The target was the archaeal UPF0235 protein EYG04_06315.

Target sequence: MAEISSIIQESLDGNIFLPIEVQPNASRDSIIGLNEWRGRLQVAVKAQPQKGAANKAVIRLLSEILEIPSIDLEITQGHTSRQKMVKLKNISAPDVSKSVNKILSQE

Starting binder: SAANISEAEFRRLLPRLIEALVEEMLREMEEQDAEDGAGYSAGQRAERRRAARAQMYARVLRYFLANPDFGREKMREVLGVQ

Predicted structure:
């Protein structure tokens, strides 16, 4: 039903952007679903929202799921908001979709 | 009033629902840009808003056409219809 490929944004210069919404103070770090009509990947992190802890947890989680180094991920919008934009380097939109769908299908 | 919104009424009200939701999402985006200190010029903000509106509208329309029961629930919540 939900489709991650409709959420991934790709710029003309080939950069990939992933809009997310974050639930802090969760019981574990995980991808929990899609808000398809808002166009956001739903991400839960154990970290509390202050002092950048949630942002670090988001980067670590996405680095592990997408199998790319943390330096290739950057939060470009929403540093203090639950709604964030993550820029991804050195990965294709199909590969992002494949990795995210693999995780969501196992849950 | 009836508990359900008819198909004809759903189609008639859908643009109004989408406009309300998209305006809310655009406001959230602009508040986030301000909080982030983005520094967009007036022209950049106008272009950013226009591009985002088009993308958001298409996404919401597509979703509610595919999920009409969810769309009816949103109509009751957002527009106050019965």
């Amino acid at each position: 039903m939900a489709e991650i490929s409709s959420i991934i944004q790709e710029s003309l210069d080939g950069n990939i952007f992933l809009p997310i919404e974050v639930q802090p103070n969760a019981s574990r770090d995980s991808i929990i679903g899609l808000n398809e009509w808002r166009g956001r990947l739903q991400v839960a992190v154990k970290a509390q929202p202050q002092k950048g802890a949630a942002n670090k947890a988001v980067i670590r989680l996405l680095s592990e799921i997408l199998e790319i180094p943390s330096i290739d991920l950057e939060i470009t919008q929403g540093h203090t908001s639950r709604q964030k934009m993550v820029k991804l380097k050195n990965i294709s939109a199909p590969d992002v979709s494949k990795s995210v769908n693999k995780i969501l299908s196992q849950e | 009033s009836a508990a359900n919104i008819s198909e004809a009424e759903f189609r008639r009200l859908l643009p109004r629902l989408i406009e309300a939701l998209v305006e809310e999402m655009l406001r959230e985006m602009e508040e986030q840009d301000a909080e982030d200190g983005a520094g967009y010029s007036a022209g950049q903000r106008a272009e950013r808003r226009r591009a985002a509106r088009a993308q958001m509208y298409a996404r919401v329309l597509r979703y509610f056409l595919a999920n009409p029961d969810f769309g009816r629930e949103k109509m009751r919540e957002v527009l106050g219809v019965q």

Every structure and every effect on binding described here came from computation, and none was measured.

## Variant 1: positions 21, 35, 36 and 60

The starting binder served as the template, the best design so far. It received tyrosine in place of Leu21, valine in place of Glu35, asparagine in place of Asp36 and phenylalanine in place of Val60. Leu21 and Val60 had packed against target Trp37, while Glu35 and Asp36 had hydrogen-bonded to the target's Gly78–Thr80 loop.

With these substitutions present, the binder's predicted hold loosened greatly, and no reliable pose emerged. Crowding around the tryptophan or weaker bonding to the loop could have been responsible.

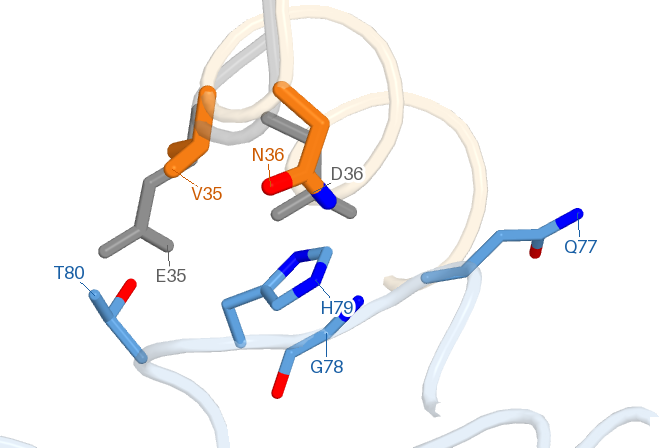
Asn36 and Val35 overlaid on the template's pose by target Gln77–Thr80, with old side chains gray, new ones orange and target residues blue. Here and below, any dashes link polar atoms that lie close in one sampled model; the description keeps to bonds found in a majority of the models.

## Variant 2: position 48

Leucine was placed in the second helix instead of Arg48, which had grazed target Gln77.

Predicted affinity fell relative to the template. Leu48 found no lasting partner, and binder Arg59 moved its hydrogen bonding from the backbone of target Ser6 to that of Trp37 and Arg38. A hydrocarbon side chain may have been ill suited to this polar edge.

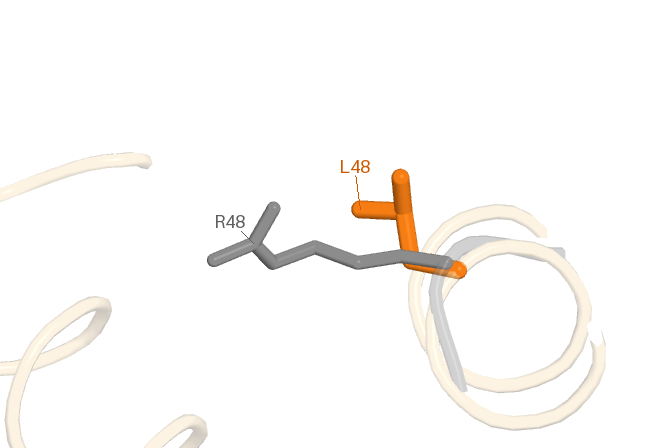
Leucine in place of Arg48, with the template overlaid on the new pose.

## Variant 3: positions 21, 32, 35 and 59

This variant had isoleucine in place of both Leu21 and Glu35, valine in place of Gln32 and lysine in place of Arg59. On the target, Leu21 had touched Trp37 and Glu35 had bonded to Thr80. Gln32 had met Gly78 and the Gln83 backbone, and Arg59 had reached Ser6, Trp37 and Gly39.

Association was strongly disfavored in the prediction. No credible arrangement of the complex appeared, and no single substitution could be blamed.

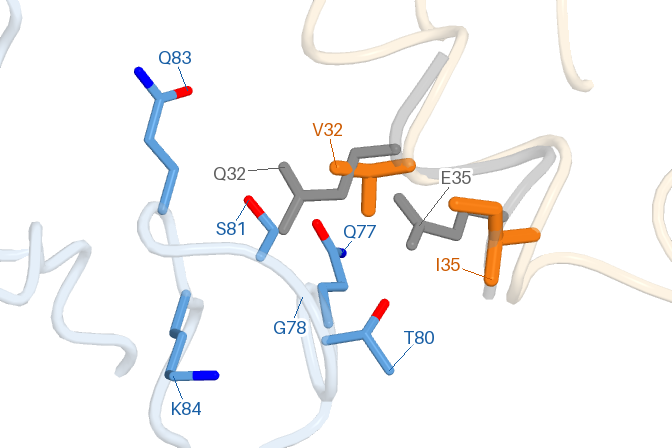
Val32 and Ile35 overlaid on the template's pose near target Gly78, Thr80 and Gln83.

## Variant 4: position 32

Valine in place of Gln32 was next tried alone. From the first helix, the glutamine had packed on target Gly78 and hydrogen-bonded to the Gln83 backbone.

When valine was introduced, the modelled complex was much tighter, and this variant became the template. Val32 rested against target Ser81, binder Glu35 lost its bond to Thr80, and Arg59 shifted as in variant 2. A compact nonpolar group probably fitted this loop better than a long, flexible amide, outweighing the lost hydrogen bonds.

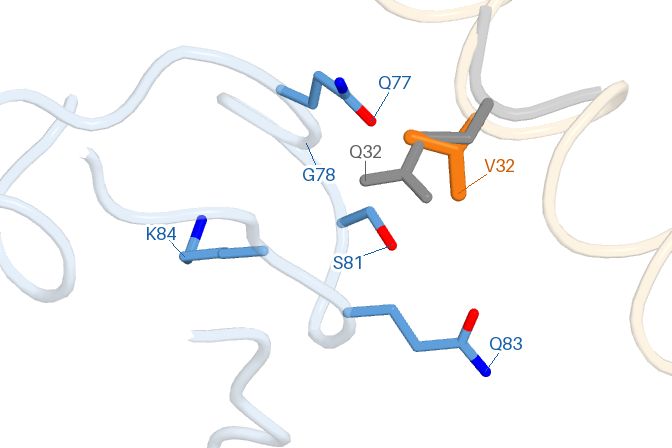
Valine in place of Gln32 near target Gly78, Ser81 and Gln83.

## Variant 5: positions 21, 36, 60 and 63

The substitutions were lysine in place of both Leu21 and Tyr63, glutamine in place of Asp36 and phenylalanine in place of Val60. Asp36 had engaged target Gln77–His79, and the others had bordered target Trp37, Val60 only lightly.

With these in place, the binder was predicted to underperform the template badly, and its pose was uncertain. Charged lysines were plausibly poor replacements for the nonpolar surface around the indole ring.

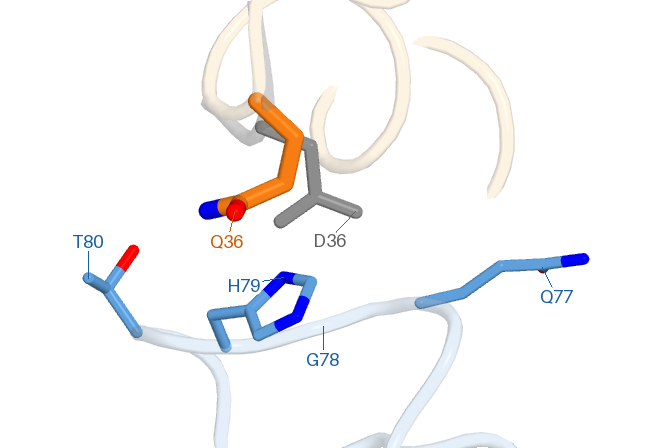
Glutamine in place of Asp36, overlaid on the template's pose by target Gln77–Thr80.

## Variant 6: position 59

Lysine in place of Arg59 was the only change. The arginine, in the second helix, had hydrogen-bonded to the backbone of target Trp37 and Arg38 and packed against Trp37 and Gly39.

With lysine present, the computed hold loosened sharply, leaving no dependable pose. Positive charge alone was evidently insufficient. Arginine's flat guanidinium group can bridge neighboring carbonyls and lie against a surface, which lysine's shorter chain and single amine probably could not reproduce.

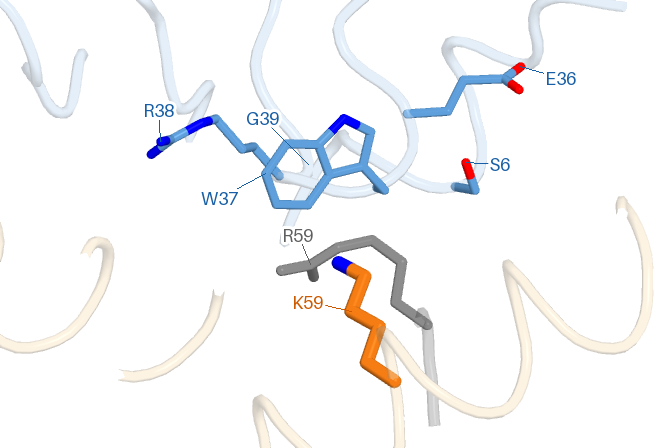
Lysine in place of Arg59 beside target Ser6 and Glu36–Gly39.

## Variant 7: positions 21, 28, 32 and 48

This variant carried valine in place of Leu21, threonine in place of Glu28, alanine in place of Val32 and glutamine in place of Arg48. Their former target partners were Trp37 for Leu21, Arg38 and Gln83 for Glu28, Ser81 for Val32, and Gln77 for Arg48.

Predicted affinity fell steeply. The binder shifted, and Gln48 hydrogen-bonded to target Gly78, Ser81 and Gln83. These gains apparently could not offset the loss of the salt bridges from Glu28 and Glu24 to target Arg38.

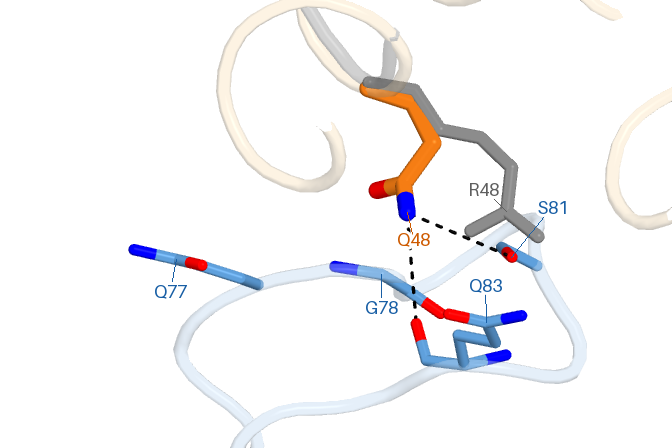
Glutamine in place of Arg48 near target Gly78, Ser81 and Gln83, with the template overlaid on the new pose.

## Variant 8: positions 21, 24, 55 and 63

Valine in place of Leu21 was combined with glutamine in place of Glu24, asparagine in place of Gln55 and leucine in place of Tyr63. Leu21 and Tyr63 had packed on target Trp37, Glu24 had paired with target Arg38, and Gln55 had brushed target Gln9.

Modelled association was heavily disfavored. Val21 and Leu63 still reached the tryptophan and Asn55 packed on Gln9, but neutral Gln24 lost the salt bridge. That loss and thinner cover over the indole may both have mattered.

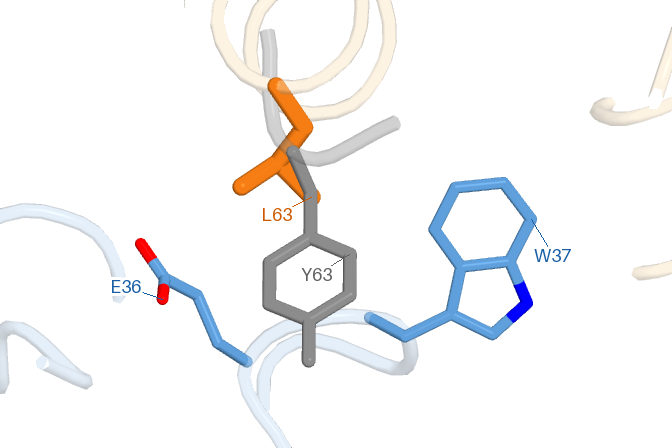
Leucine in place of Tyr63 beside target Glu36 and Trp37.

## Variant 9: position 30

The first helix received aspartate in place of Glu30, which had made no persistent contact with the target.

On its introduction, the predicted complex was weaker. Asp30 also stayed clear of the target, but binder Val32 moved from Ser81 to Gln77, and Glu28 and Asp36 lost bonds to Gln83 and the His79 backbone. Aspartate favors helices less than glutamate does and may have unsettled this segment.

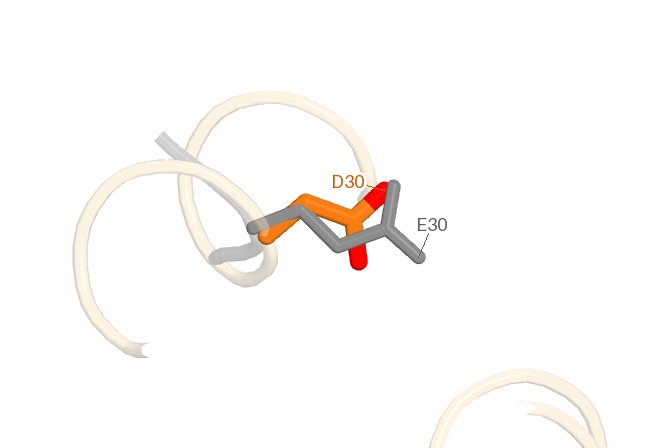
Aspartate in place of Glu30, with no target residue close enough to draw.

## Variant 10: position 73

The third helix received glutamine in place of Glu73, another residue without a regular target partner.

With glutamine in place, the binder appeared to match the template in the prediction, and the substitution was not kept. Gln73 remained outside the interface, and although binder Arg59 changed backbone partners, the charge at position 73 seemed to matter little.

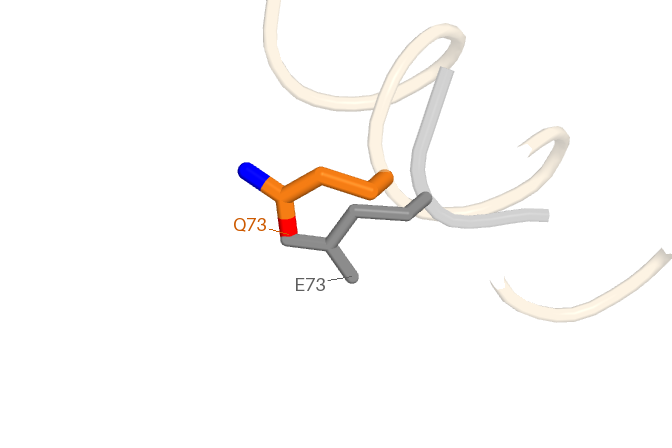
Glutamine in place of Glu73, with no target residue close enough to draw.

## Variant 11: positions 25, 32, 63 and 74

The binder had isoleucine in place of Met25, tyrosine in place of Val32, valine in place of Tyr63 and phenylalanine in place of Lys74. Val32 had touched target Ser81, and the rest had packed around target Trp37.

With this set present, the predicted hold loosened greatly, and no trustworthy pose was found. Tyrosine may have been too bulky for the loop, or the tryptophan's pocket too heavily reshaped.

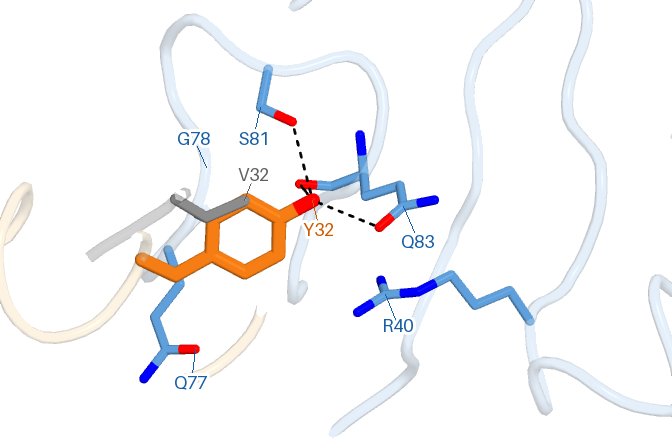
Tyrosine in place of Val32 near target Gln77, Ser81 and Gln83.

## Variant 12: positions 28, 36, 59 and 70

Aspartate in place of Glu28 came with proline in place of Asp36, threonine in place of Arg59 and methionine in place of Phe70. On the target, Glu28 had bonded to Arg38 and Gln83, Asp36 to Gly78 and His79, and Arg59 to the Trp37–Arg38 backbone, while Phe70 had touched Trp37.

Computed affinity dropped far below the template's. Asp28 kept the salt bridge, but Pro36 and Met70 disengaged and Thr59 only skimmed Trp37. Losing the backbone bonds to both target loops was a likely cause.

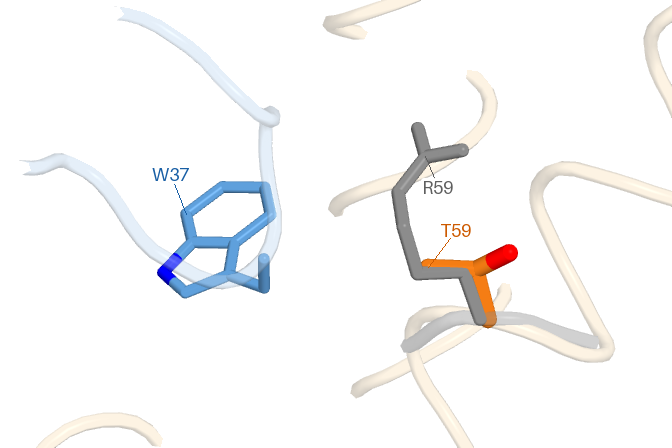
Threonine in place of Arg59 near target Trp37, with the template overlaid on the new pose.

## Variant 13: positions 28, 48, 55 and 74

This variant had aspartate in place of both Glu28 and Gln55, histidine in place of Arg48 and tyrosine in place of Lys74. Glu28 had bonded to target Arg38 and Gln83, and Arg48 to Gln77. Gln55 had grazed target Gln9, and Lys74 had lain against Trp37.

Predicted association was strongly disfavored. The pose was too uncertain for contacts to explain why.

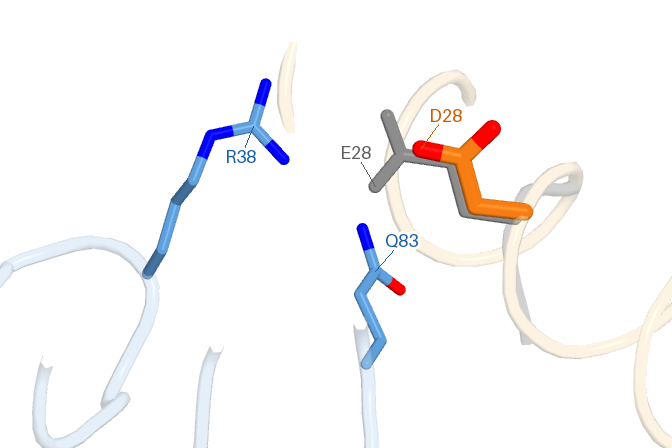
Aspartate in place of Glu28, overlaid on the template's pose by target Arg38 and Gln83.

## Variant 14: positions 28, 35, 60 and 70

The changes were phenylalanine in place of Glu28, serine in place of Glu35, proline in place of Val60 and leucine in place of Phe70. Glu28 had paired with target Arg38, Glu35 had brushed target Thr80 and Ser81, and the other two had bordered Trp37.

When these were introduced, the modelled complex was much weaker. Ser35 hydrogen-bonded to target His79 and Thr80, but Phe28 could only pack against Arg38 and Gln83, and Leu70 lost contact. The missing salt bridge may have contributed, as may helix distortion by Pro60, which still touched Trp37.

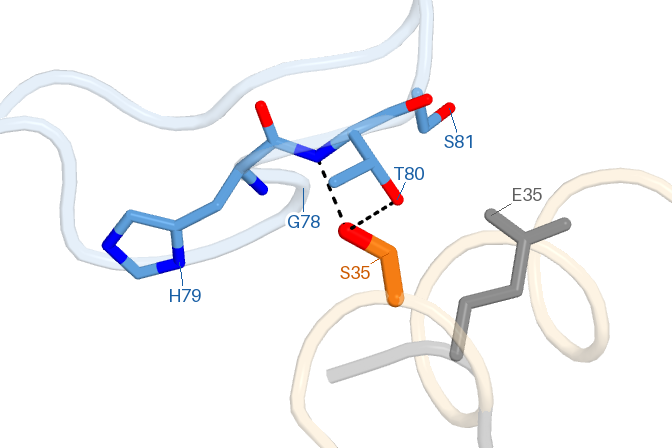
Serine in place of Glu35 beside target Gly78–Ser81.

## Variant 15: positions 55, 58, 73 and 76

The binder received lysine in place of Gln55, proline in place of Ala58, glutamine in place of Glu73 and alanine in place of Arg76. Only Gln55 had reached the target, lightly, at Gln9.

With these in place, the binder was predicted to outbind the template, and it became the new template. Lys55 still only grazed Gln9 and the others stayed clear, while binder Arg48 and Phe70 lost their contacts with Gln77 and Trp37. The contacts did not explain the gain. Gln73 alone had been neutral, and the other substitutions were never isolated.

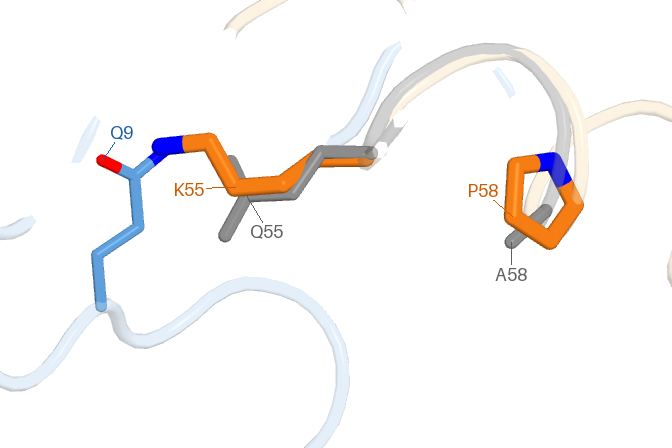
Lysine in place of Gln55 and proline in place of Ala58, with target Gln9.

## Variant 16: positions 24, 33, 35 and 59

This variant had aspartate in place of Glu24, glutamine in place of Asp33, tyrosine in place of Glu35 and lysine in place of Arg59. Glu24 had paired with target Arg38, Asp33 and Glu35 had skimmed the target's Gln77–Ser81 stretch, and Arg59 had bonded to its Trp37–Arg38 backbone.

With these present, the predicted hold loosened greatly. The binder slid, bringing Tyr35 and Val32 onto target Phe17, while Asp24 scarcely reached Arg38 and Lys59 only brushed Ser6. Given variant 6, the lysine alone might have accounted for the decline.

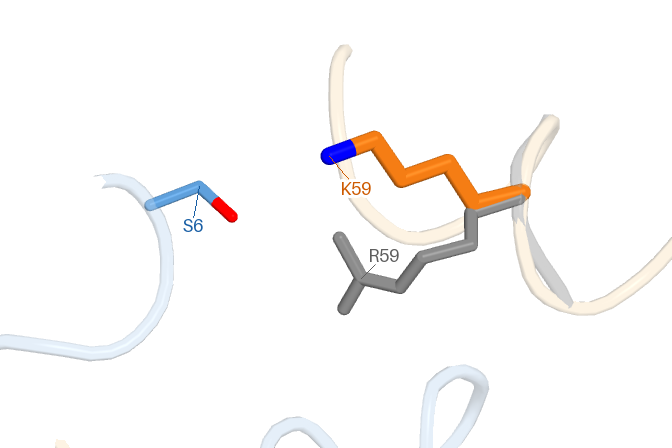
Lysine in place of Arg59 near target Ser6, with the template overlaid on the new pose.

## The final design

Variant 15 was the best overall, combining Val32 with Lys55, Pro58, Gln73 and Ala76. It had a confidently modelled interface and was predicted to bind far better than the starting design.

Final sequence: SAANISEAEFRRLLPRLIEALVEEMLREMEEVDAEDGAGYSAGQRAERRRAARAKMYPRVLRYFLANPDFGRQKMAEVLGVQ

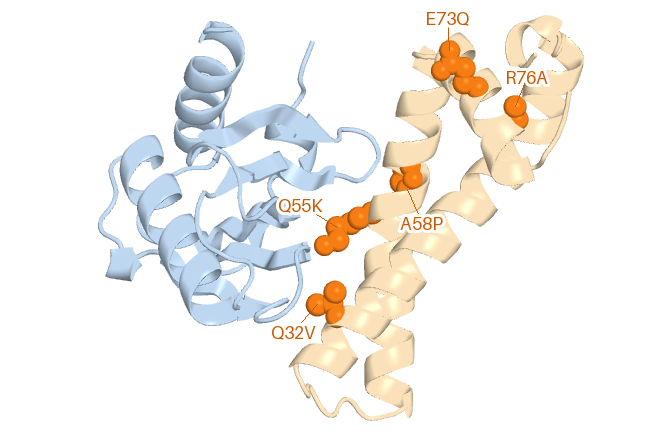
The final complex, with the target pale blue, the binder pale orange and side chains differing from the start as orange spheres.

The predictions favored a binder that surrounded target Trp37 with nonpolar surface, supplied by Leu21, Met25, Val60, Tyr63, Phe64 and the hydrocarbon stem of Lys74. Target Arg38 was met by glutamates at binder positions 24 and 28, and the backbone of that loop by Arg59. At the target's Gln77–Gln83 segment, the favored partners were a compact valine at position 32 and the hydrogen-bonding Asp36.

Single substitutions argued against lysine at position 59, leucine at 48 and aspartate at 30. Combined substitutions suggested, less firmly, avoiding shorter or neutral replacements for the two glutamates, bulk at position 32, and extensive remodelling around target Trp37.